Engineer: Which surface does this antibody Fv cover on the target, an antitoxin Xre/MbcA/ParS-like toxin-binding domain-containing protein from Variovorax sp. Sphag1AA?

Target sequence: MSSYLPPSHQILNAARDASGGDIARAMRWYRTEPIVALEFKTAERLVAEGRAGDVLRAMSFLEVGLGR

Starting design: VH: EVQLVESGGGLVQPGGSLRLSCAASGFTFSRYSMTWVRQAPGKGLEWIGYIDAIDGGTYYASWAKSRSTISRDTSKNTVYLQMGSLRAEDMAVYYCARVNTFSGLSMDAWGQGTTVTVSS VL: AIRMTQSPSSFSASTGDRVTITCQASESVDEFLSWYQQKPGKAPKLLIYYADSLQSGVPSRFSGSGSGTDFTLTISSLQPEDFATYYCAQGLTSDSQETVFGGGTKVEIK

Analyst: It covers a polar stretch around Arg25, Arg28 and Glu33, along with hydrophobic patches at Ala15 and Trp29, Val36 and Phe40, and Phe61 and Leu62. Target residues have no prefix, H: and L: mark the binder's heavy and light chains, and numbering is sequential along each chain. All structures and binding outcomes here are predictions from modeled complexes, not measurements.

Engineer: With the starting design as the current lead, what does L:Glu31Tyr in CDR-L1 do?

Analyst: Predicted binding is essentially unchanged, so the lead stays. The glutamate forms a salt bridge with Arg28, whereas tyrosine lies against Thr32. The pose shifts and L:Leu92 reaches Phe40, so new packing may offset the missing charge pair.

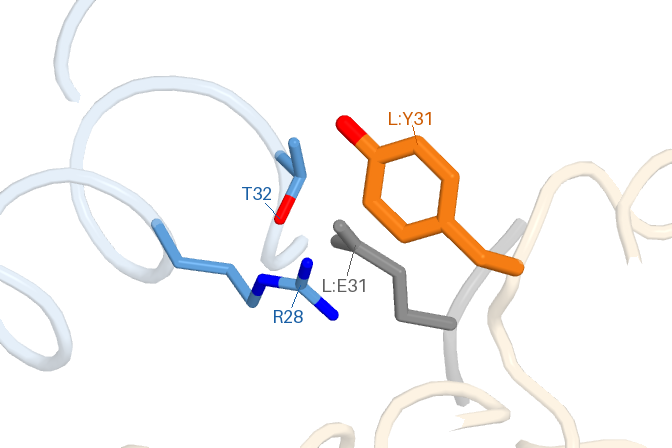
L:Glu31Tyr near Arg28 and Thr32, with the old side chain gray, the new one orange and target residues blue. In every panel, a dashed line is a polar contact in that particular model; the text follows the consensus of the predictions, so the two can differ.

Engineer: What about H:Asp52His in CDR-H2?

Analyst: That is a predicted loss. The aspartate sits against Val36, and with histidine the complex cannot be modeled reliably. A bulkier ring may not fit there, though that is only an inference.

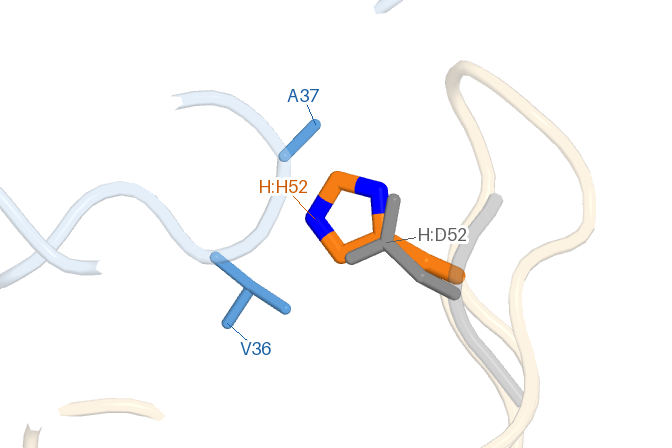
H:Asp52His with target Val36 and Ala37.

Engineer: Suppose we combine H:Phe102Tyr, L:Ser53Trp and L:Gln97Phe.

Analyst: The mutant shows a predicted loss. In the lead, H:Phe102 of CDR-H3 nestles against Ala15, Ala18 and Trp29, L:Ser53 of CDR-L2 hydrogen-bonds to Arg28, and L:Gln97 of CDR-L3 meets Phe40. The mutant's placement is uncertain. A hydroxyl in a hydrophobic patch or the added aromatic bulk could be responsible, but the effects cannot be separated.

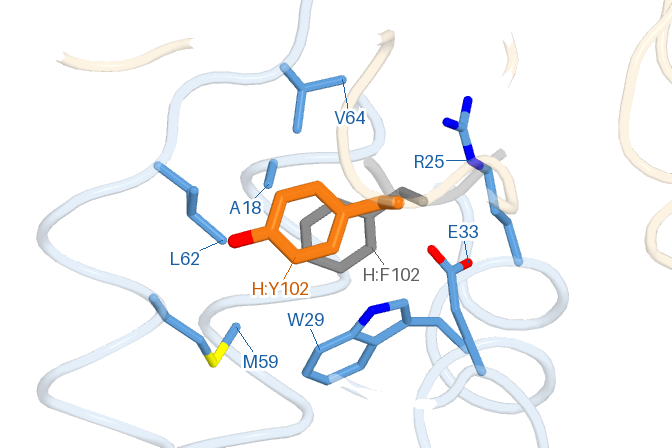
H:Phe102Tyr among target residues including Ala18, Arg25, Trp29 and Glu33.

Engineer: How does H:Asp52Glu fare with H:Leu105Pro and L:Thr93Ile?

Analyst: The predicted loss is large, with no dependable binding geometry. The original residues make modest contacts: H:Asp52 with Val36, H:Leu105 lightly with Glu33 and Val36, and L:Thr93 lightly with Phe40. Proline might distort CDR-H3, or glutamate might be too long for its site, but no single mutation can be blamed.

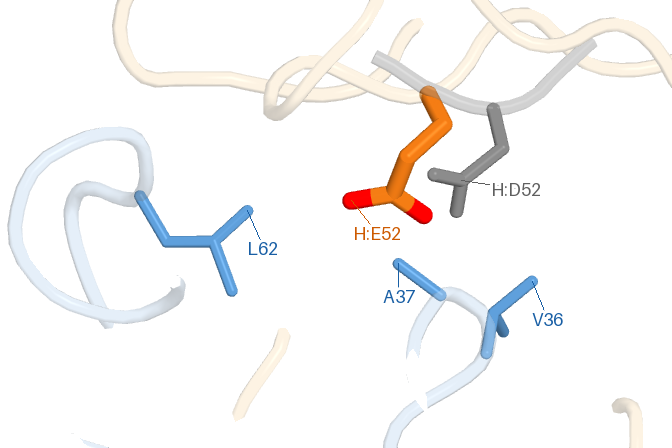
H:Asp52Glu beside target Val36, Ala37 and Leu62.

Engineer: And H:Arg31Ile in CDR-H1?

Analyst: It is predicted to be neutral and is not kept. Arginine only grazes Phe61 and Leu62. Isoleucine settles against Phe61, a reasonable hydrophobic match, and H:Phe102 adds contact with Arg25, yet these bring no clear benefit.

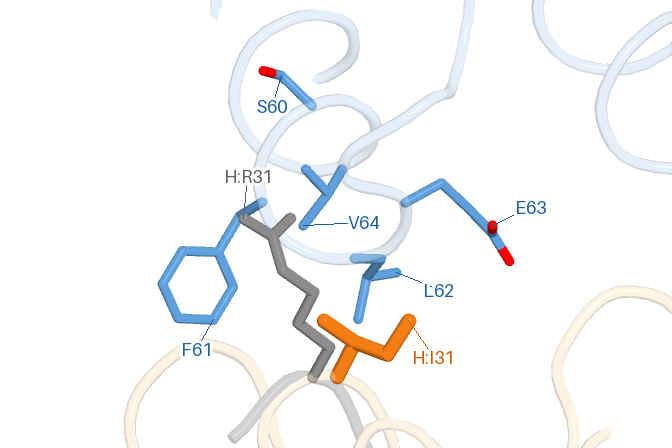
H:Arg31Ile along the target stretch from Ser60 to Val64.

Engineer: What happens with H:Ile54Pro in CDR-H2?

Analyst: A loss is predicted. Isoleucine fills a hydrophobic patch formed by Ala37, Ala58, Phe61 and Leu62, and the proline mutant has no well-defined position on the target. Proline has less reach and constrains the backbone, either of which could spoil that fit.

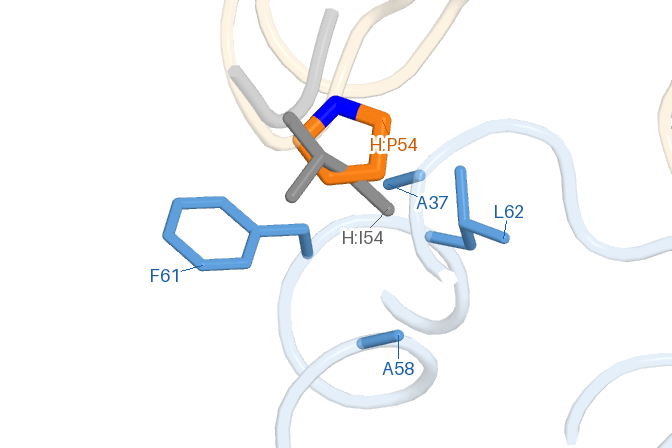
H:Ile54Pro with target Ala37, Ala58, Phe61 and Leu62.

Engineer: Take H:Thr101Met, L:Glu31Leu and L:Phe32Tyr together.

Analyst: There is no clear predicted gain or loss, so the lead stands. In CDR-H3, methionine rests on Leu62, which threonine only brushes. L:Leu31 gives up the Arg28 salt bridge. L:Tyr32 keeps the phenylalanine's contacts with Thr32 and Pro34, drops Glu33, and hydrogen-bonds to the Thr32 backbone. These effects may cancel.

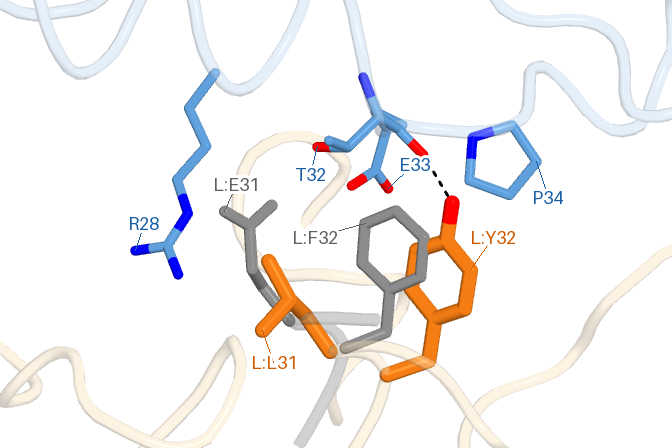
L:Phe32Tyr and L:Glu31Leu near target Arg28, Thr32, Glu33 and Pro34.

Engineer: What do H:Asp55Tyr, H:Asn100Asp and H:Phe102Asp do as a set?

Analyst: They give a large predicted loss and no trustworthy model of the complex. In the lead, H:Asp55 skims Ala37 and H:Asn100 has no consistent partner, while H:Phe102 lies in the Trp29 patch with its backbone bonded to Arg25 and Glu33. Burying a carboxylate there, close to Glu33, is a plausible cause, although this mutant does not isolate it.

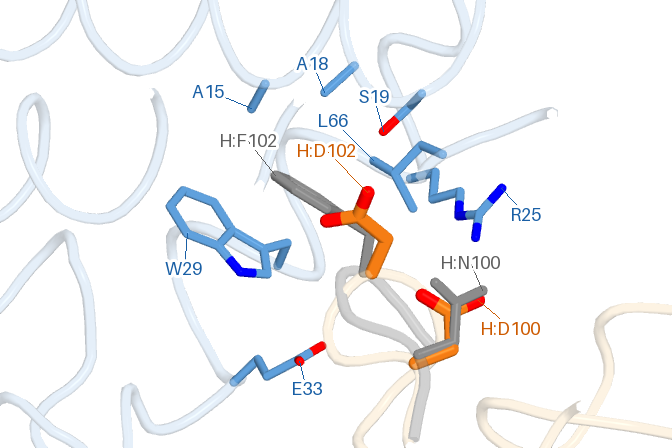
H:Phe102Asp and H:Asn100Asp, laid onto the earlier design's pose, near target Ala15, Arg25, Trp29 and Glu33.

Engineer: What about H:Asp55Met alone, in CDR-H2?

Analyst: This brings a predicted gain and becomes the current lead. Aspartate is marginally in contact with Ala37, and methionine has no lasting target contact, though H:Phe102 now also leans on Arg25. The contacts don't really explain the gain. Removing a charge beside a hydrophobic surface may help.

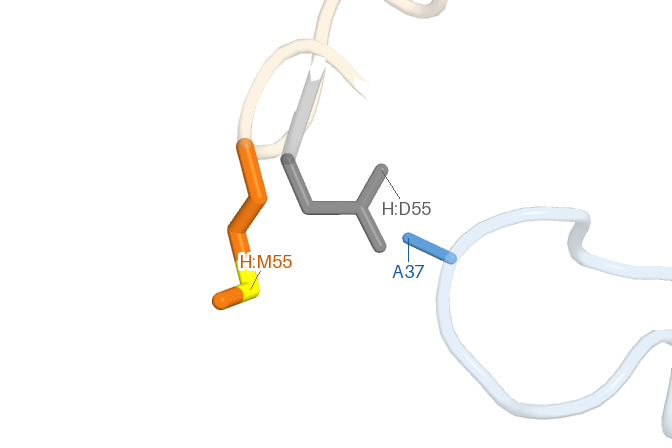
H:Asp55Met beside target Ala37.

Engineer: On that background, what does H:Tyr32Phe in CDR-H1 do?

Analyst: Predicted binding holds level, and the mutation is set aside. Tyrosine just reaches Val64, and phenylalanine finds no regular partner. The hydroxyl seems to matter little in this lead.

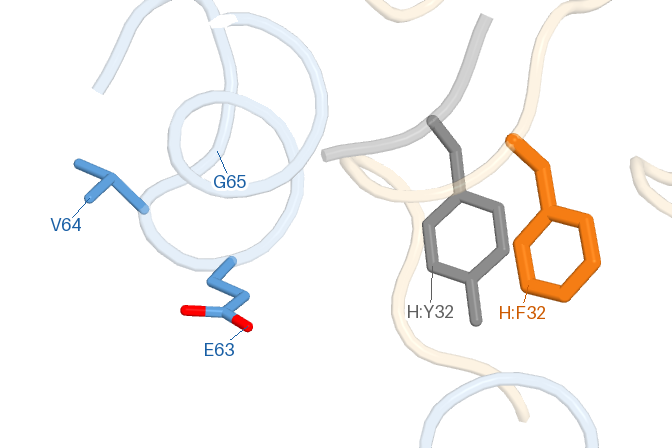
H:Tyr32Phe with target Glu63, Val64 and Gly65.

Engineer: And H:Leu105Gly in CDR-H3?

Analyst: The result is a predicted loss. Leucine lightly touches Glu33 and Val36, while glycine retains only a faint contact with Glu33. So little contact disappears that I suspect leucine also supports the loop's shape, which flexible glycine would do poorly.

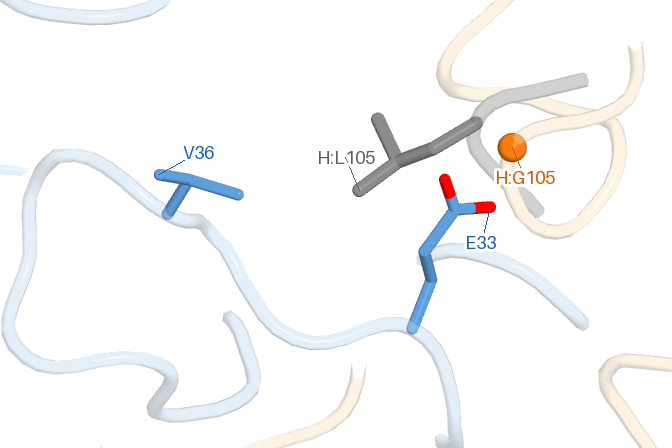
H:Leu105Gly near target Glu33 and Val36.

Engineer: How about H:Tyr32Asp, H:Ala53Gly and H:Gly104Val?

Analyst: Together they cause a large predicted loss, leaving the binding mode unresolved. In the lead, H:Tyr32 and H:Ala53 are at most peripheral, near Val64 and Phe61 respectively, but the H:Gly104 backbone hydrogen-bonds to Glu33. A branched valine could crowd that turn, though the other mutations may contribute.

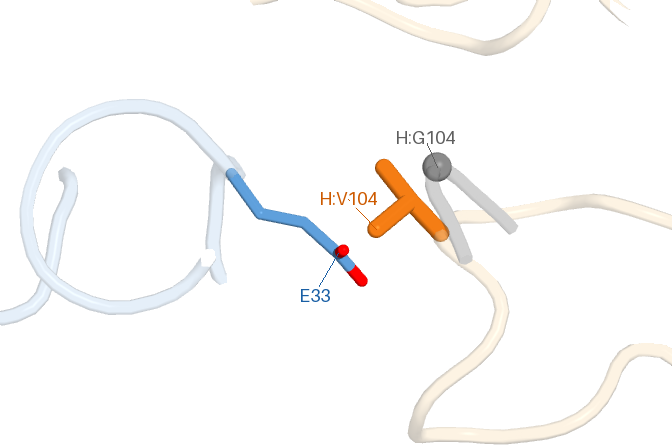
H:Gly104Val, laid onto the earlier design's pose, beside target Glu33.

Engineer: What does L:Phe32Leu in CDR-L1 do?

Analyst: It yields a large predicted gain and joins H:Met55 in the current lead. Phenylalanine lies across Thr32, Glu33 and Pro34. Leucine keeps Thr32 and Glu33 but releases Pro34, and L:Leu92 comes into contact with Phe40. The smaller side chain may let the light chain seat better. That Phe40 contact also appears in the neutral L:Glu31Tyr mutant, so it is unlikely to be the whole explanation.

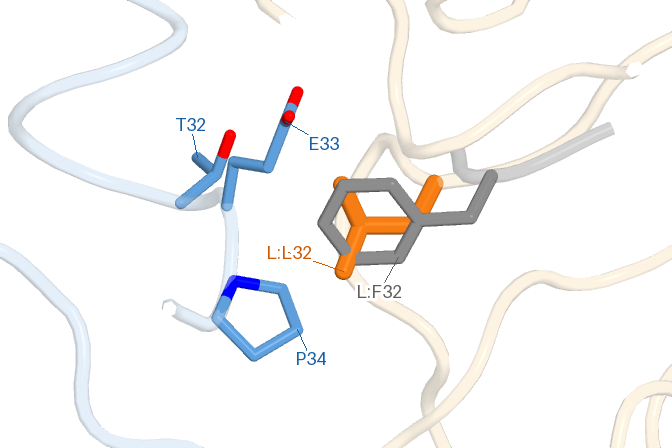
L:Phe32Leu with target Thr32, Glu33 and Pro34.

Engineer: From there, what about H:Tyr32Phe, H:Met55Asn and H:Phe102Leu?

Analyst: The combination is a predicted gain, and all three mutations enter the current lead. H:Phe32 lies along Glu63, Val64 and Gly65, where tyrosine has no stable contact, and H:Asn55 meets Ala37, unlike methionine. H:Leu102 trades Ala18 for Val64 while keeping Ala15, Arg25, Trp29 and the backbone hydrogen bonds.

Elsewhere, H:Arg31 touches Leu62 and hydrogen-bonds to the backbones of Ser60 and Glu63, while L:Leu92 leaves Phe40. Closer engagement of the target's C-terminal loop may explain the gain. No single mutation earns the credit, and H:Tyr32Phe alone is neutral on an earlier lead.

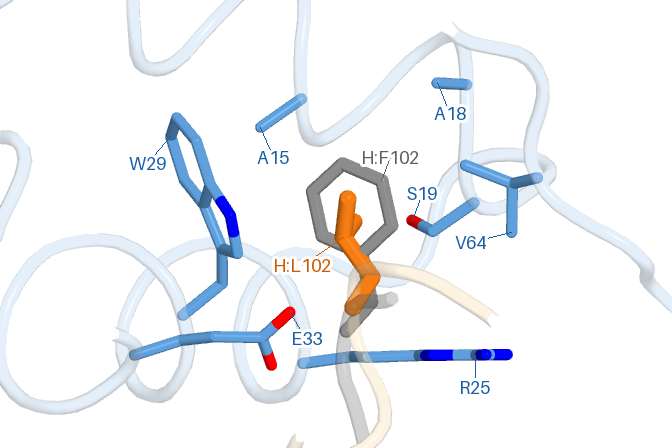
H:Phe102Leu among target residues including Ala15, Arg25, Trp29, Glu33 and Val64.

Engineer: What comes of L:Glu31Asp in CDR-L1?

Analyst: The prediction hardly moves, so glutamate stays. The shorter aspartate preserves the Arg28 salt bridge and adds a hydrogen bond to Thr32, while L:Tyr50 bonds to the Trp29 backbone. This position appears tolerant, and extra hydrogen bonds need not mean a predicted gain.

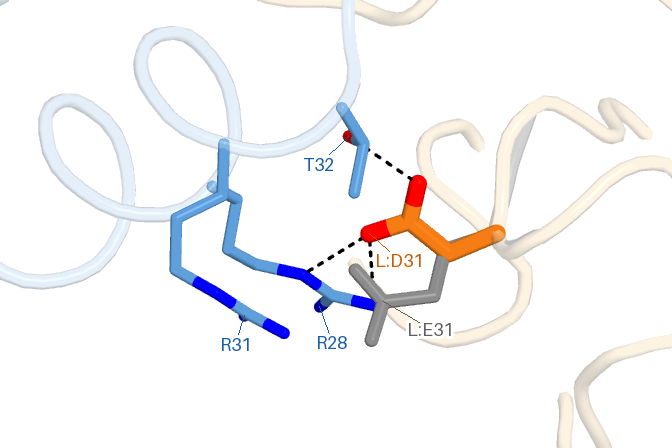
L:Glu31Asp near target Arg28, Arg31 and Thr32.

Engineer: And H:Leu105Val in CDR-H3?

Analyst: Here the models predict a loss. Both side chains rest against Glu33. L:Tyr50 gains a bond to the Trp29 backbone, but the backbone bond between H:Arg31 and Glu63 disappears. As with glycine, a smaller residue may support CDR-H3 less well, with effects elsewhere in the interface.

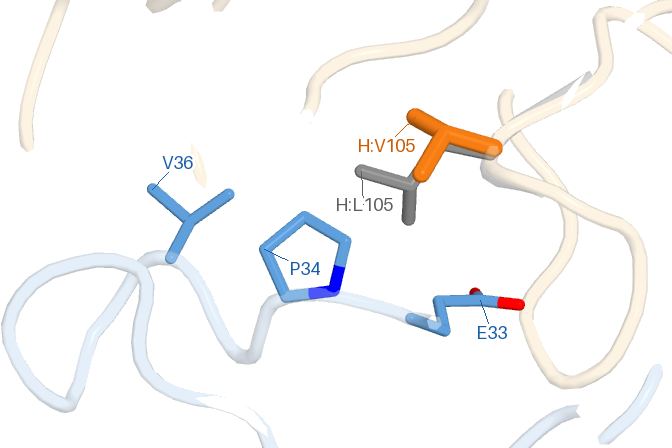
H:Leu105Val with target Glu33, Pro34 and Val36.

Engineer: Which design is best overall?

Analyst: It is the current lead, which differs from the start by H:Tyr32Phe, H:Asp55Asn, H:Phe102Leu and L:Phe32Leu. It shows a large predicted gain over the starting design, and its interface is modeled with confidence.

Final design: VH: EVQLVESGGGLVQPGGSLRLSCAASGFTFSRFSMTWVRQAPGKGLEWIGYIDAINGGTYYASWAKSRSTISRDTSKNTVYLQMGSLRAEDMAVYYCARVNTLSGLSMDAWGQGTTVTVSS VL: AIRMTQSPSSFSASTGDRVTITCQASESVDELLSWYQQKPGKAPKLLIYYADSLQSGVPSRFSGSGSGTDFTLTISSLQPEDFATYYCAQGLTSDSQETVFGGGTKVEIK

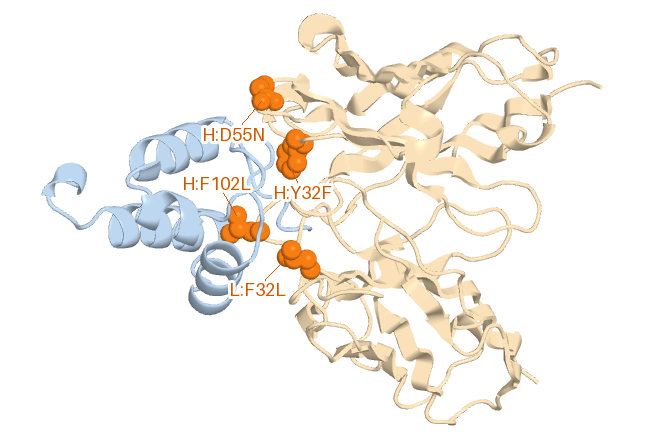
The whole final complex, with the target pale blue, the binder pale orange and side chains that differ from the start as orange spheres.

Engineer: So what does this target want from a binder?

Analyst: The predictions favor a CDR-H3 with a hydrophobic residue at H:102 against Ala15 and Trp29, backbone hydrogen bonds to Glu33 from there through H:Gly104, and leucine at H:105. H:Ile54 fills the patch by Phe61 and Leu62, and H:Tyr50, H:Asp52 and H:Tyr59 cover Val36, with an uncharged residue preferred at H:55. H:Arg31, H:Phe32 and H:Asn100 line the target's C-terminal loop.

On the light chain, they favor leucine over an aromatic ring at L:32, beside Thr32. L:Tyr49 hydrogen-bonds to Arg25, and L:Ser94 and L:Gln97 meet Phe40. Arg28 is held by the polar groups of L:Glu31, L:Tyr50, L:Asp52 and L:Ser53, although the L:31 charge seems replaceable.

The predictions argue against histidine at H:52, proline at H:54 and smaller residues at H:105. Polar or charged groups at H:102 and bulk at H:104 also look risky, but that evidence comes only from combined mutations.